# A nanobody at the tryptophan patch of a sulfur carrier

A tryptophan sits on a helix of the bacterial molybdopterin synthase sulfur carrier subunit, with nonpolar side chains and a short strand to one side and a more polar stretch of helix to the other. That surface is the target for a 126-residue nanobody.

Target sequence: MIELHYFAGLREVTGIAQETVDLTGRTVEELWQWATAKYPDLQSGSVRIAVNEEYALPADVLNDGDVAAFIPPVSGG

Starting nanobody: EVQLVESGGGLVQPGGSLRLSCAASGFTFDTSNFIHWVRRAPGKGEELVARLSIRFGITYYADSVKGRFTISADISKNTAYLQMNSLRVEDTAVYYCARWTPIVGDRGLFSYSDHWGQGTLVTVSS

Folding the sequences together gives this model.
Amino acid sequence: MIELHYFAGLREVTGIAQETVDLTGRTVEELWQWATAKYPDLQSGSVRIAVNEEYALPADVLNDGDVAAFIPPVSGG
Amino acid sequence: EVQLVESGGGLVQPGGSLRLSCAASGFTFDTSNFIHWVRRAPGKGEELVARLSIRFGITYYADSVKGRFTISADISKNTAYLQMNSLRVEDTAVYYCARWTPIVGDRGLFSYSDHWGQGTLVTVSS
């Protein structure tokens, strides 16, 4: 199970601050696709994804117990 | 050359059916893609009609078309489809397909880019 956290305005897009999902063994890119499939309003924007407090690469594999954070991009505004 | 080409539009009576196709050339659809069908009726803005996540099979339909339209994709034929049943005059519009592809920028930045077809006209009239 992977623990997902949605930060700042992303909580309004998802309607929740966190959830747990069965995406163990999937890549972070697949996590991104899963999230945008479930929450369509994520697709029109950008997010940063960090896994265990490190920015993720698309091919990174999610392991059981990982914590993934969805963070609005830092644009100074 | 990268193209999406819609086809299957035309004139149909109310209550009829049409199947729109969206064929990709110069690239291939893959499971990471989302497919959108968007329509623009005369004098109106764009309306997202249907949306498909190919990998997860998750669909969205506008309330105005739920139960009448079905989105699908066949990766082996490099084509997406919109089956439109029980057509109504208010379904008259130019229908566009779009592919949304994930892109990743620096430092864990995830987004999508989109590519659009030219559109196919659907006219529902008696």

All structures and outcomes here are computed predictions about the interface, not measurements. Numbering runs sequentially along each chain, without an antibody scheme, and residues belong to the binder unless marked as the target's.

At the start, CDR1 and CDR2 lie against the target's helix. CDR3 follows the strand formed by target V47 to I49 and places F110 and Y112 against target W32. Each variant is made from, and compared with, the current lead, which is initially the starting design.

## The aromatic contacts and their surroundings

The F34→Q + F110→N + Y112→H variant is predicted to associate far less readily than the current lead. In the lead, F34 of CDR1 covers target Q33, T36, A37 and Q43, while F110 nestles among target V28, W32, I49 and P58. Y112 meets target W32, T36 and Q43. The variant has no reliable placement. Making these rings' positions more polar probably costs hydrophobic burial, though their shares cannot be separated.

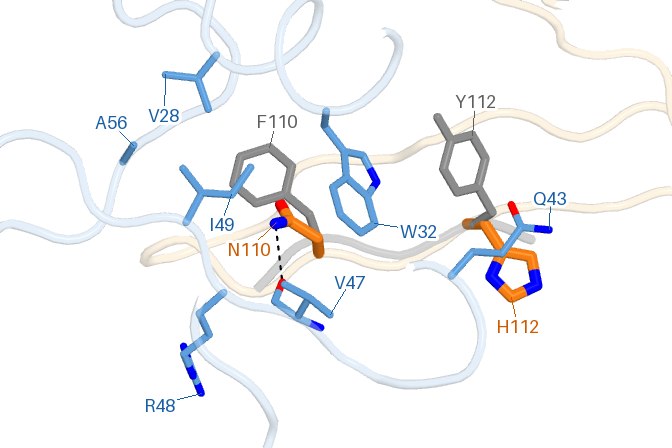
F110→N and Y112→H near target V28, W32, Q43 and I49, with old side chains gray, new ones orange and target residues blue. Here and below, any dashes link polar atoms that lie close in one sampled model; some don't hold up in repeat predictions, and the text doesn't count them.

With L52→I in CDR2, modelled association is disfavored relative to the lead. Neither side chain makes steady contact with the target. Nearby, however, R55 loses its salt bridge to target E30 and its proximity to target R26, while F56 gains contact with target E30. Moving the side chain's branch closer to the backbone may shift the loop.

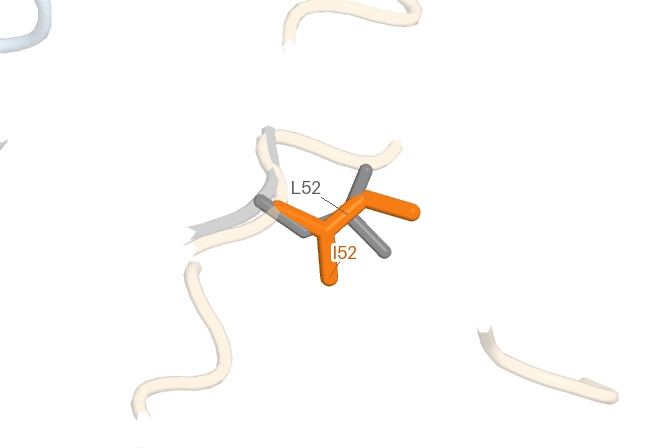
L52→I, with the old binder laid onto the new pose and no target residue close enough to draw.

The R107→Y + F110→N + Y112→F variant is expected to bind far less strongly than the lead. These CDR3 mutations remove a positive charge near target R48, the ring at position 110, and the hydroxyl of Y112, which hydrogen-bonds to target T36. The resulting pose is uncertain. Any relief of charge repulsion appears outweighed by the other changes.

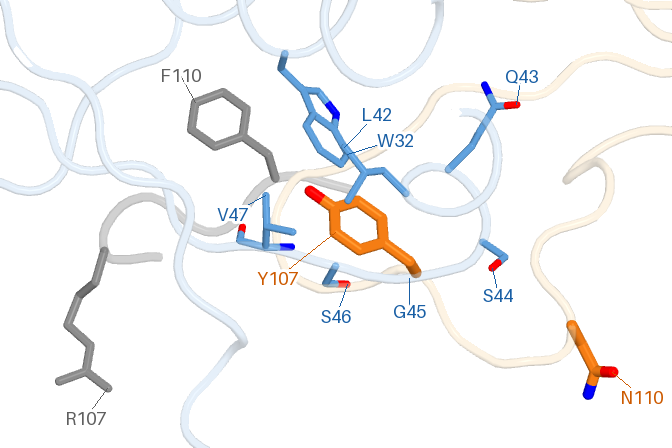
R107→Y and F110→N laid onto the earlier design's pose, near target W32 and L42 through V47.

In the predictions, F56→E underperforms the lead by a wide margin. The CDR2 phenylalanine rests against target Q33 and W34, and with glutamate the complex no longer settles into a dependable arrangement. Losing the ring while bringing a negative charge near target E30 is a plausible cause.

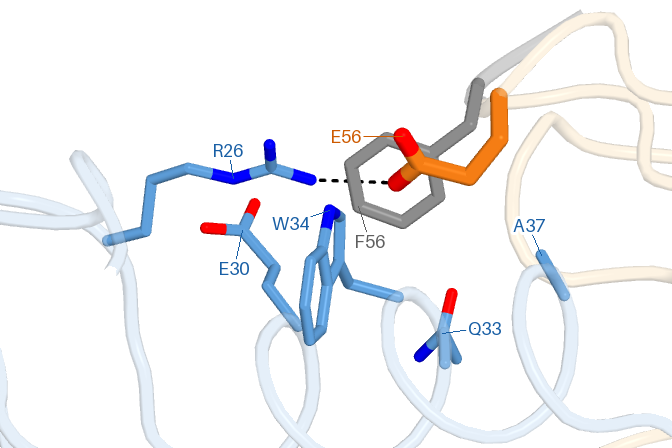
F56→E beside target E30, Q33, W34 and A37.

For S32→L + W100→N + Y112→F, the computed verdict is worse binding. In the lead, S32 of CDR1 only grazes target E29 and Q33, W100 of CDR3 leans on target Q43, and Y112 hydrogen-bonds to target T36. The new contacts are unclear, so crowding at 32, lost surface at 100 and the missing hydroxyl at 112 all remain possible explanations.

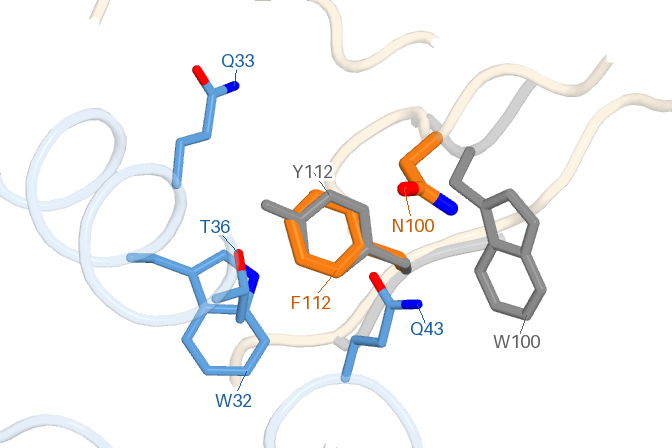
Y112→F and W100→N with target W32, Q33, T36 and Q43.

## The hydrophobic pocket and the strand edge

The R51→V + V104→L + F110→I variant is predicted to associate much less readily than the lead. R51 of CDR2 normally hydrogen-bonds to target T36 and Q43, which a valine side chain cannot do. In CDR3, V104 and F110 both touch target P58, and their replacements stay hydrophobic but change shape. No trustworthy pose emerges to show which change matters most.

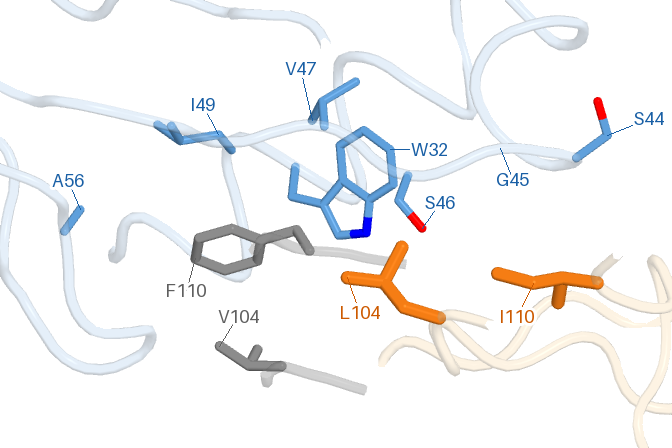
F110→I and V104→L laid onto the earlier design's pose, near target W32, V47, I49 and A56.

With F110→L alone, modelled association is strongly disfavored. Phenylalanine fills the pocket lined by target V28, W32, I49 and P58, while its backbone hydrogen-bonds to that of target V47. Leucine leaves the binder's position unresolved. This suggests that being hydrophobic is not enough here, and that the pocket needs the ring's size or flatness.

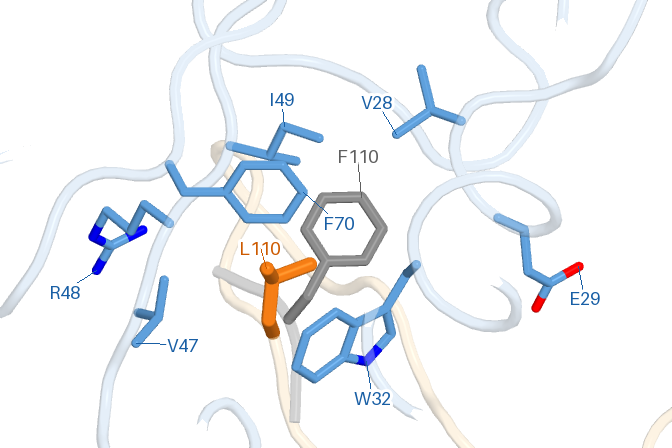
F110→L among target V28, W32, V47 and I49.

The F56→Y + P102→A + G108→E variant is expected to bind far more weakly than the lead. It adds a hydroxyl to the ring beside target W34 and removes a CDR3 proline that skims target E29, W32 and Q33. It also puts a charge where G108 makes a backbone hydrogen bond with target I49. Altered packing or loop shape could be responsible, but the pose is too uncertain to tell.

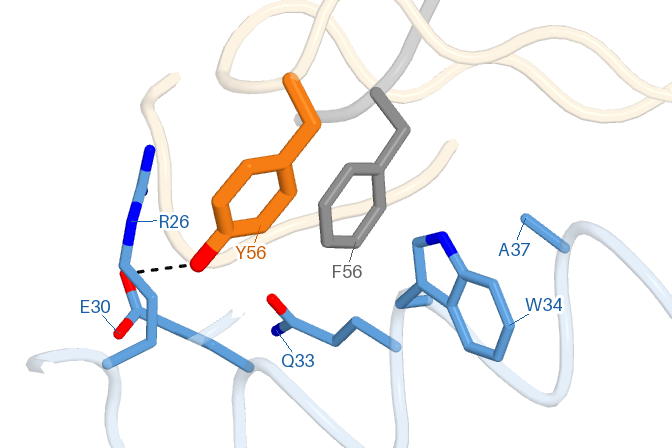
F56→Y beside target E30, Q33, W34 and A37.

## Along the target's helix

R51→H falls far short of the lead in predicted binding. Arginine stretches past target P40 and hydrogen-bonds to both target Q43 and the backbone of target T36. The histidine variant cannot be placed with confidence. Histidine can form hydrogen bonds too, but it is shorter and usually neutral, so it probably cannot span these partners.

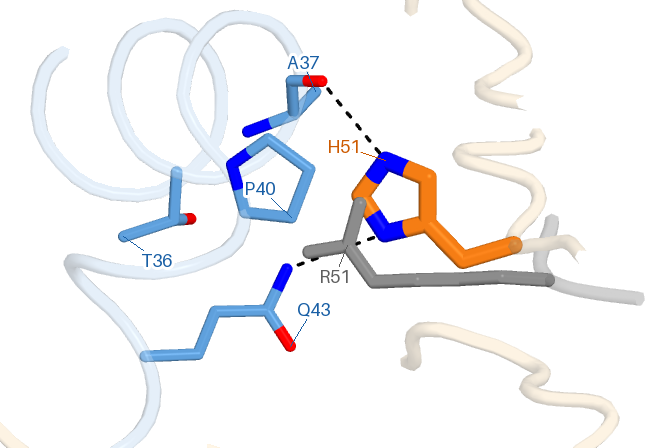
R51→H with target T36, A37, P40 and Q43.

For Y112→N, the computed verdict is much worse binding. Tyrosine combines broad contact across target W32, T36 and Q43 with a hydrogen bond to that threonine. Asparagine offers polar groups without the ring and yields no dependable pose, which suggests that reach and surface area matter here.

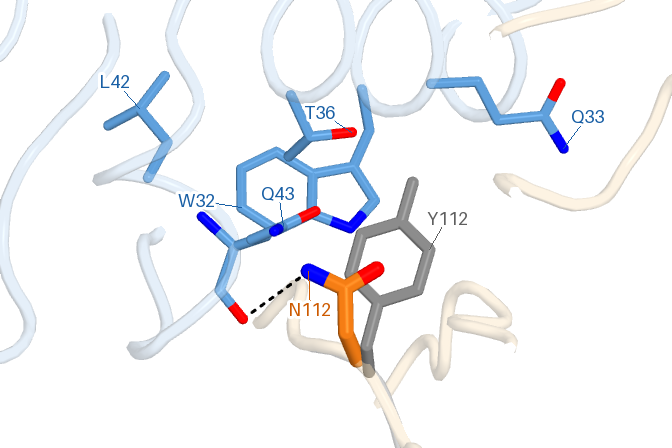
Y112→N near target W32, T36 and Q43.

The Y112→W variant is predicted to associate more readily, and it becomes the current lead. Tryptophan keeps the contacts with target W32, T36 and Q43 and extends them to target Q33. The hydrogen bond to target T36 also persists, presumably through the indole NH. The likely advantage is a larger ring that covers more helix while still supplying a hydrogen-bond donor.

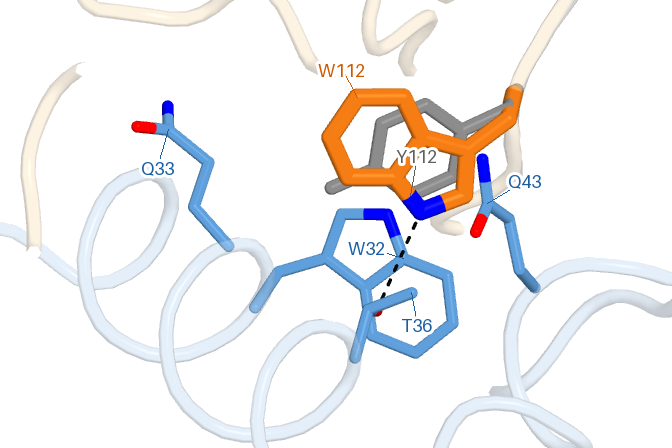
Y112→W against target W32, Q33, T36 and Q43.

With S32→Y, modelled association is heavily disfavored relative to the lead, which now carries W112. Serine makes only glancing contact with target E29 and Q33, and tyrosine leaves the complex poorly defined. A large ring may crowd the helix or the binder's own loops, since light contact need not mean spare room.

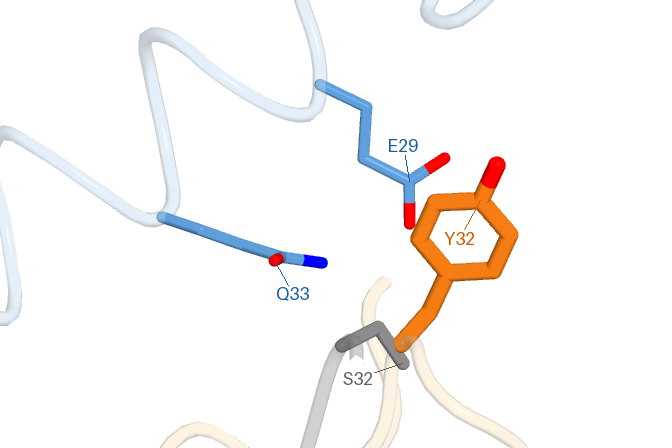
S32→Y near target E29 and Q33.

## Where CDR2 and CDR3 meet the target

The R55→L + I103→V + G108→L variant is expected to bind more strongly, and all three mutations join W112 in the current lead. In CDR2, L55 still touches target E30. It gives up arginine's salt bridge to that residue and its hydrogen bond to target Q33, but also removes a positive charge near target R26. Position 103 in CDR3 has no steady target contact before or after.

L108 trades glycine's backbone hydrogen bond with target I49 for contact with target Y55 and L57. New hydrophobic burial and reduced repulsion are both reasonable explanations, but no single mutation can take the credit.

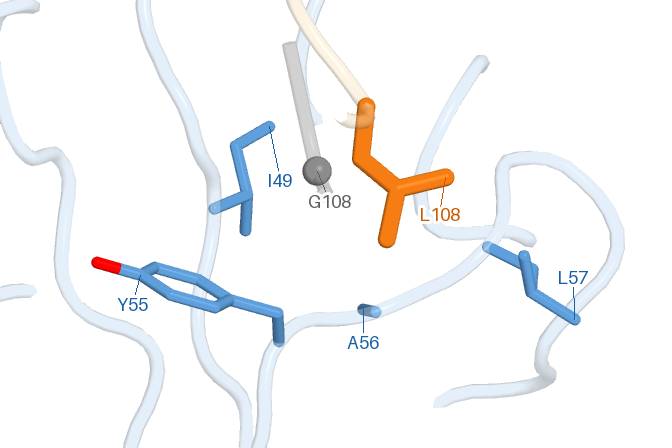
G108→L with target I49, Y55, A56 and L57.

In the predictions, R107→Y + L109→F + F110→S badly underperforms the new lead. This stretch of CDR3 follows the strand, with a backbone hydrogen bond linking R107 to target R48 and with L109 lying against target R48 and P73. The variant's placement is unreliable. A small, polar serine probably leaves the pocket underfilled, in keeping with the F110→L result, though the two added rings may contribute.

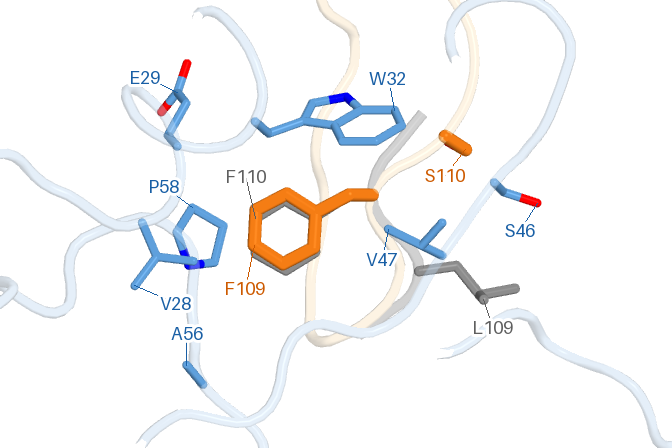
L109→F and F110→S near target V28, W32, S46, V47 and P58.

For L55→I, the computed verdict is worse binding. Both side chains touch target E30, so the contacts do not explain the difference. Leucine stays.

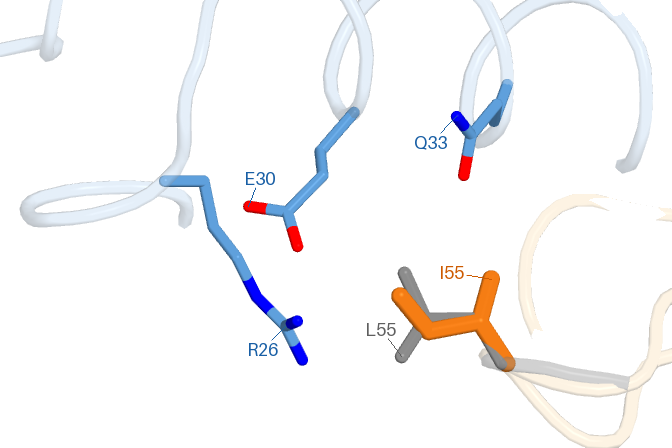
L55→I beside target R26, E30 and Q33.

The I58→L variant is predicted to associate far less readily than the lead. Isoleucine in CDR2 sits against target A37, whereas leucine only brushes it, and F56 loses a contact it has with target E30 in the current lead. The two isomers are the same size, so their branching probably determines how this loop seats on the helix.

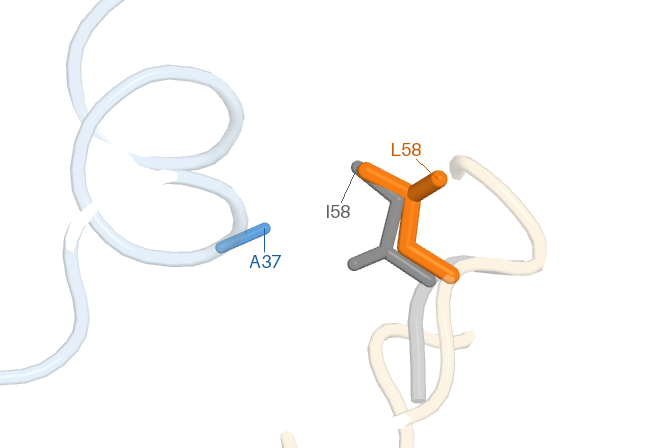
I58→L next to target A37.

With I58→N + L108→T + F110→L, modelled association is strongly disfavored. Polar side chains replace the hydrophobic ones facing target A37, Y55 and L57, the pocket loses its ring, and no clear pose results. F110→L is damaging by itself in the starting design, so this variant says little about the other two mutations.

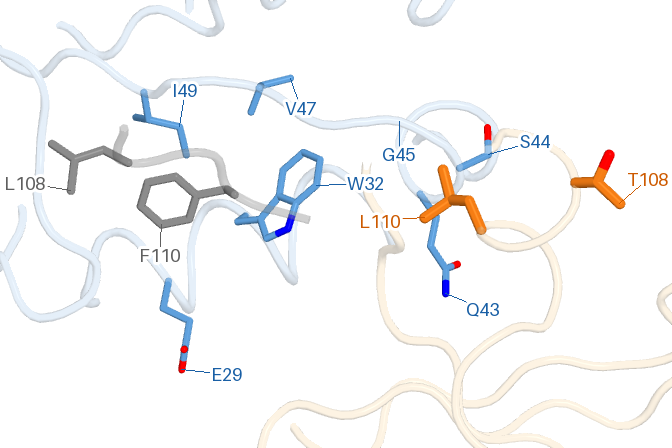
F110→L and L108→T laid onto the earlier design's pose, near target W32, Q43, V47 and I49.

## The whole interface

The best design of the series carries R55→L + I103→V + G108→L + Y112→W. It is predicted to bind far better than the start, and its interface is modelled with confidence.

Final nanobody: EVQLVESGGGLVQPGGSLRLSCAASGFTFDTSNFIHWVRRAPGKGEELVARLSILFGITYYADSVKGRFTISADISKNTAYLQMNSLRVEDTAVYYCARWTPVVGDRLLFSWSDHWGQGTLVTVSS

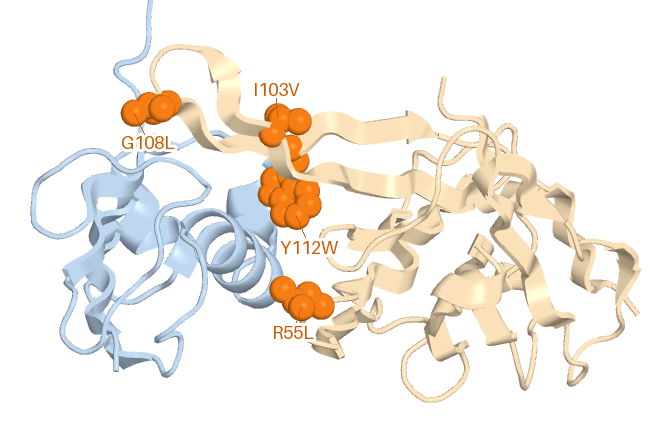
The final complex, with the target pale blue, the binder pale orange and the side chains that differ from the start as orange spheres.

The predictions favor a pair of aromatic residues around target W32: phenylalanine at 110 to fill the hydrophobic pocket, and a broad ring at 112 that can also hydrogen-bond to target T36, with tryptophan the best of those tried. Along the helix, they favor a long hydrogen-bond donor in R51, a nonpolar ring in F56 against target W34, and isoleucine at 58 against target A37. F34, H36 and W100 surround target Q43, though none is tested alone.

At the edges, the favored design has leucine at 55 beside target E30 and leucine at 108 against target Y55 and L57, a gain seen only in combination and together with V103. The predictions argue against shrinking the rings at 110 and 112, shortening R51, placing an acid at 56 or adding a bulky ring at 32. Even swaps between leucine and isoleucine deserve care in CDR2, where they weaken predicted binding at 52, 55 and 58.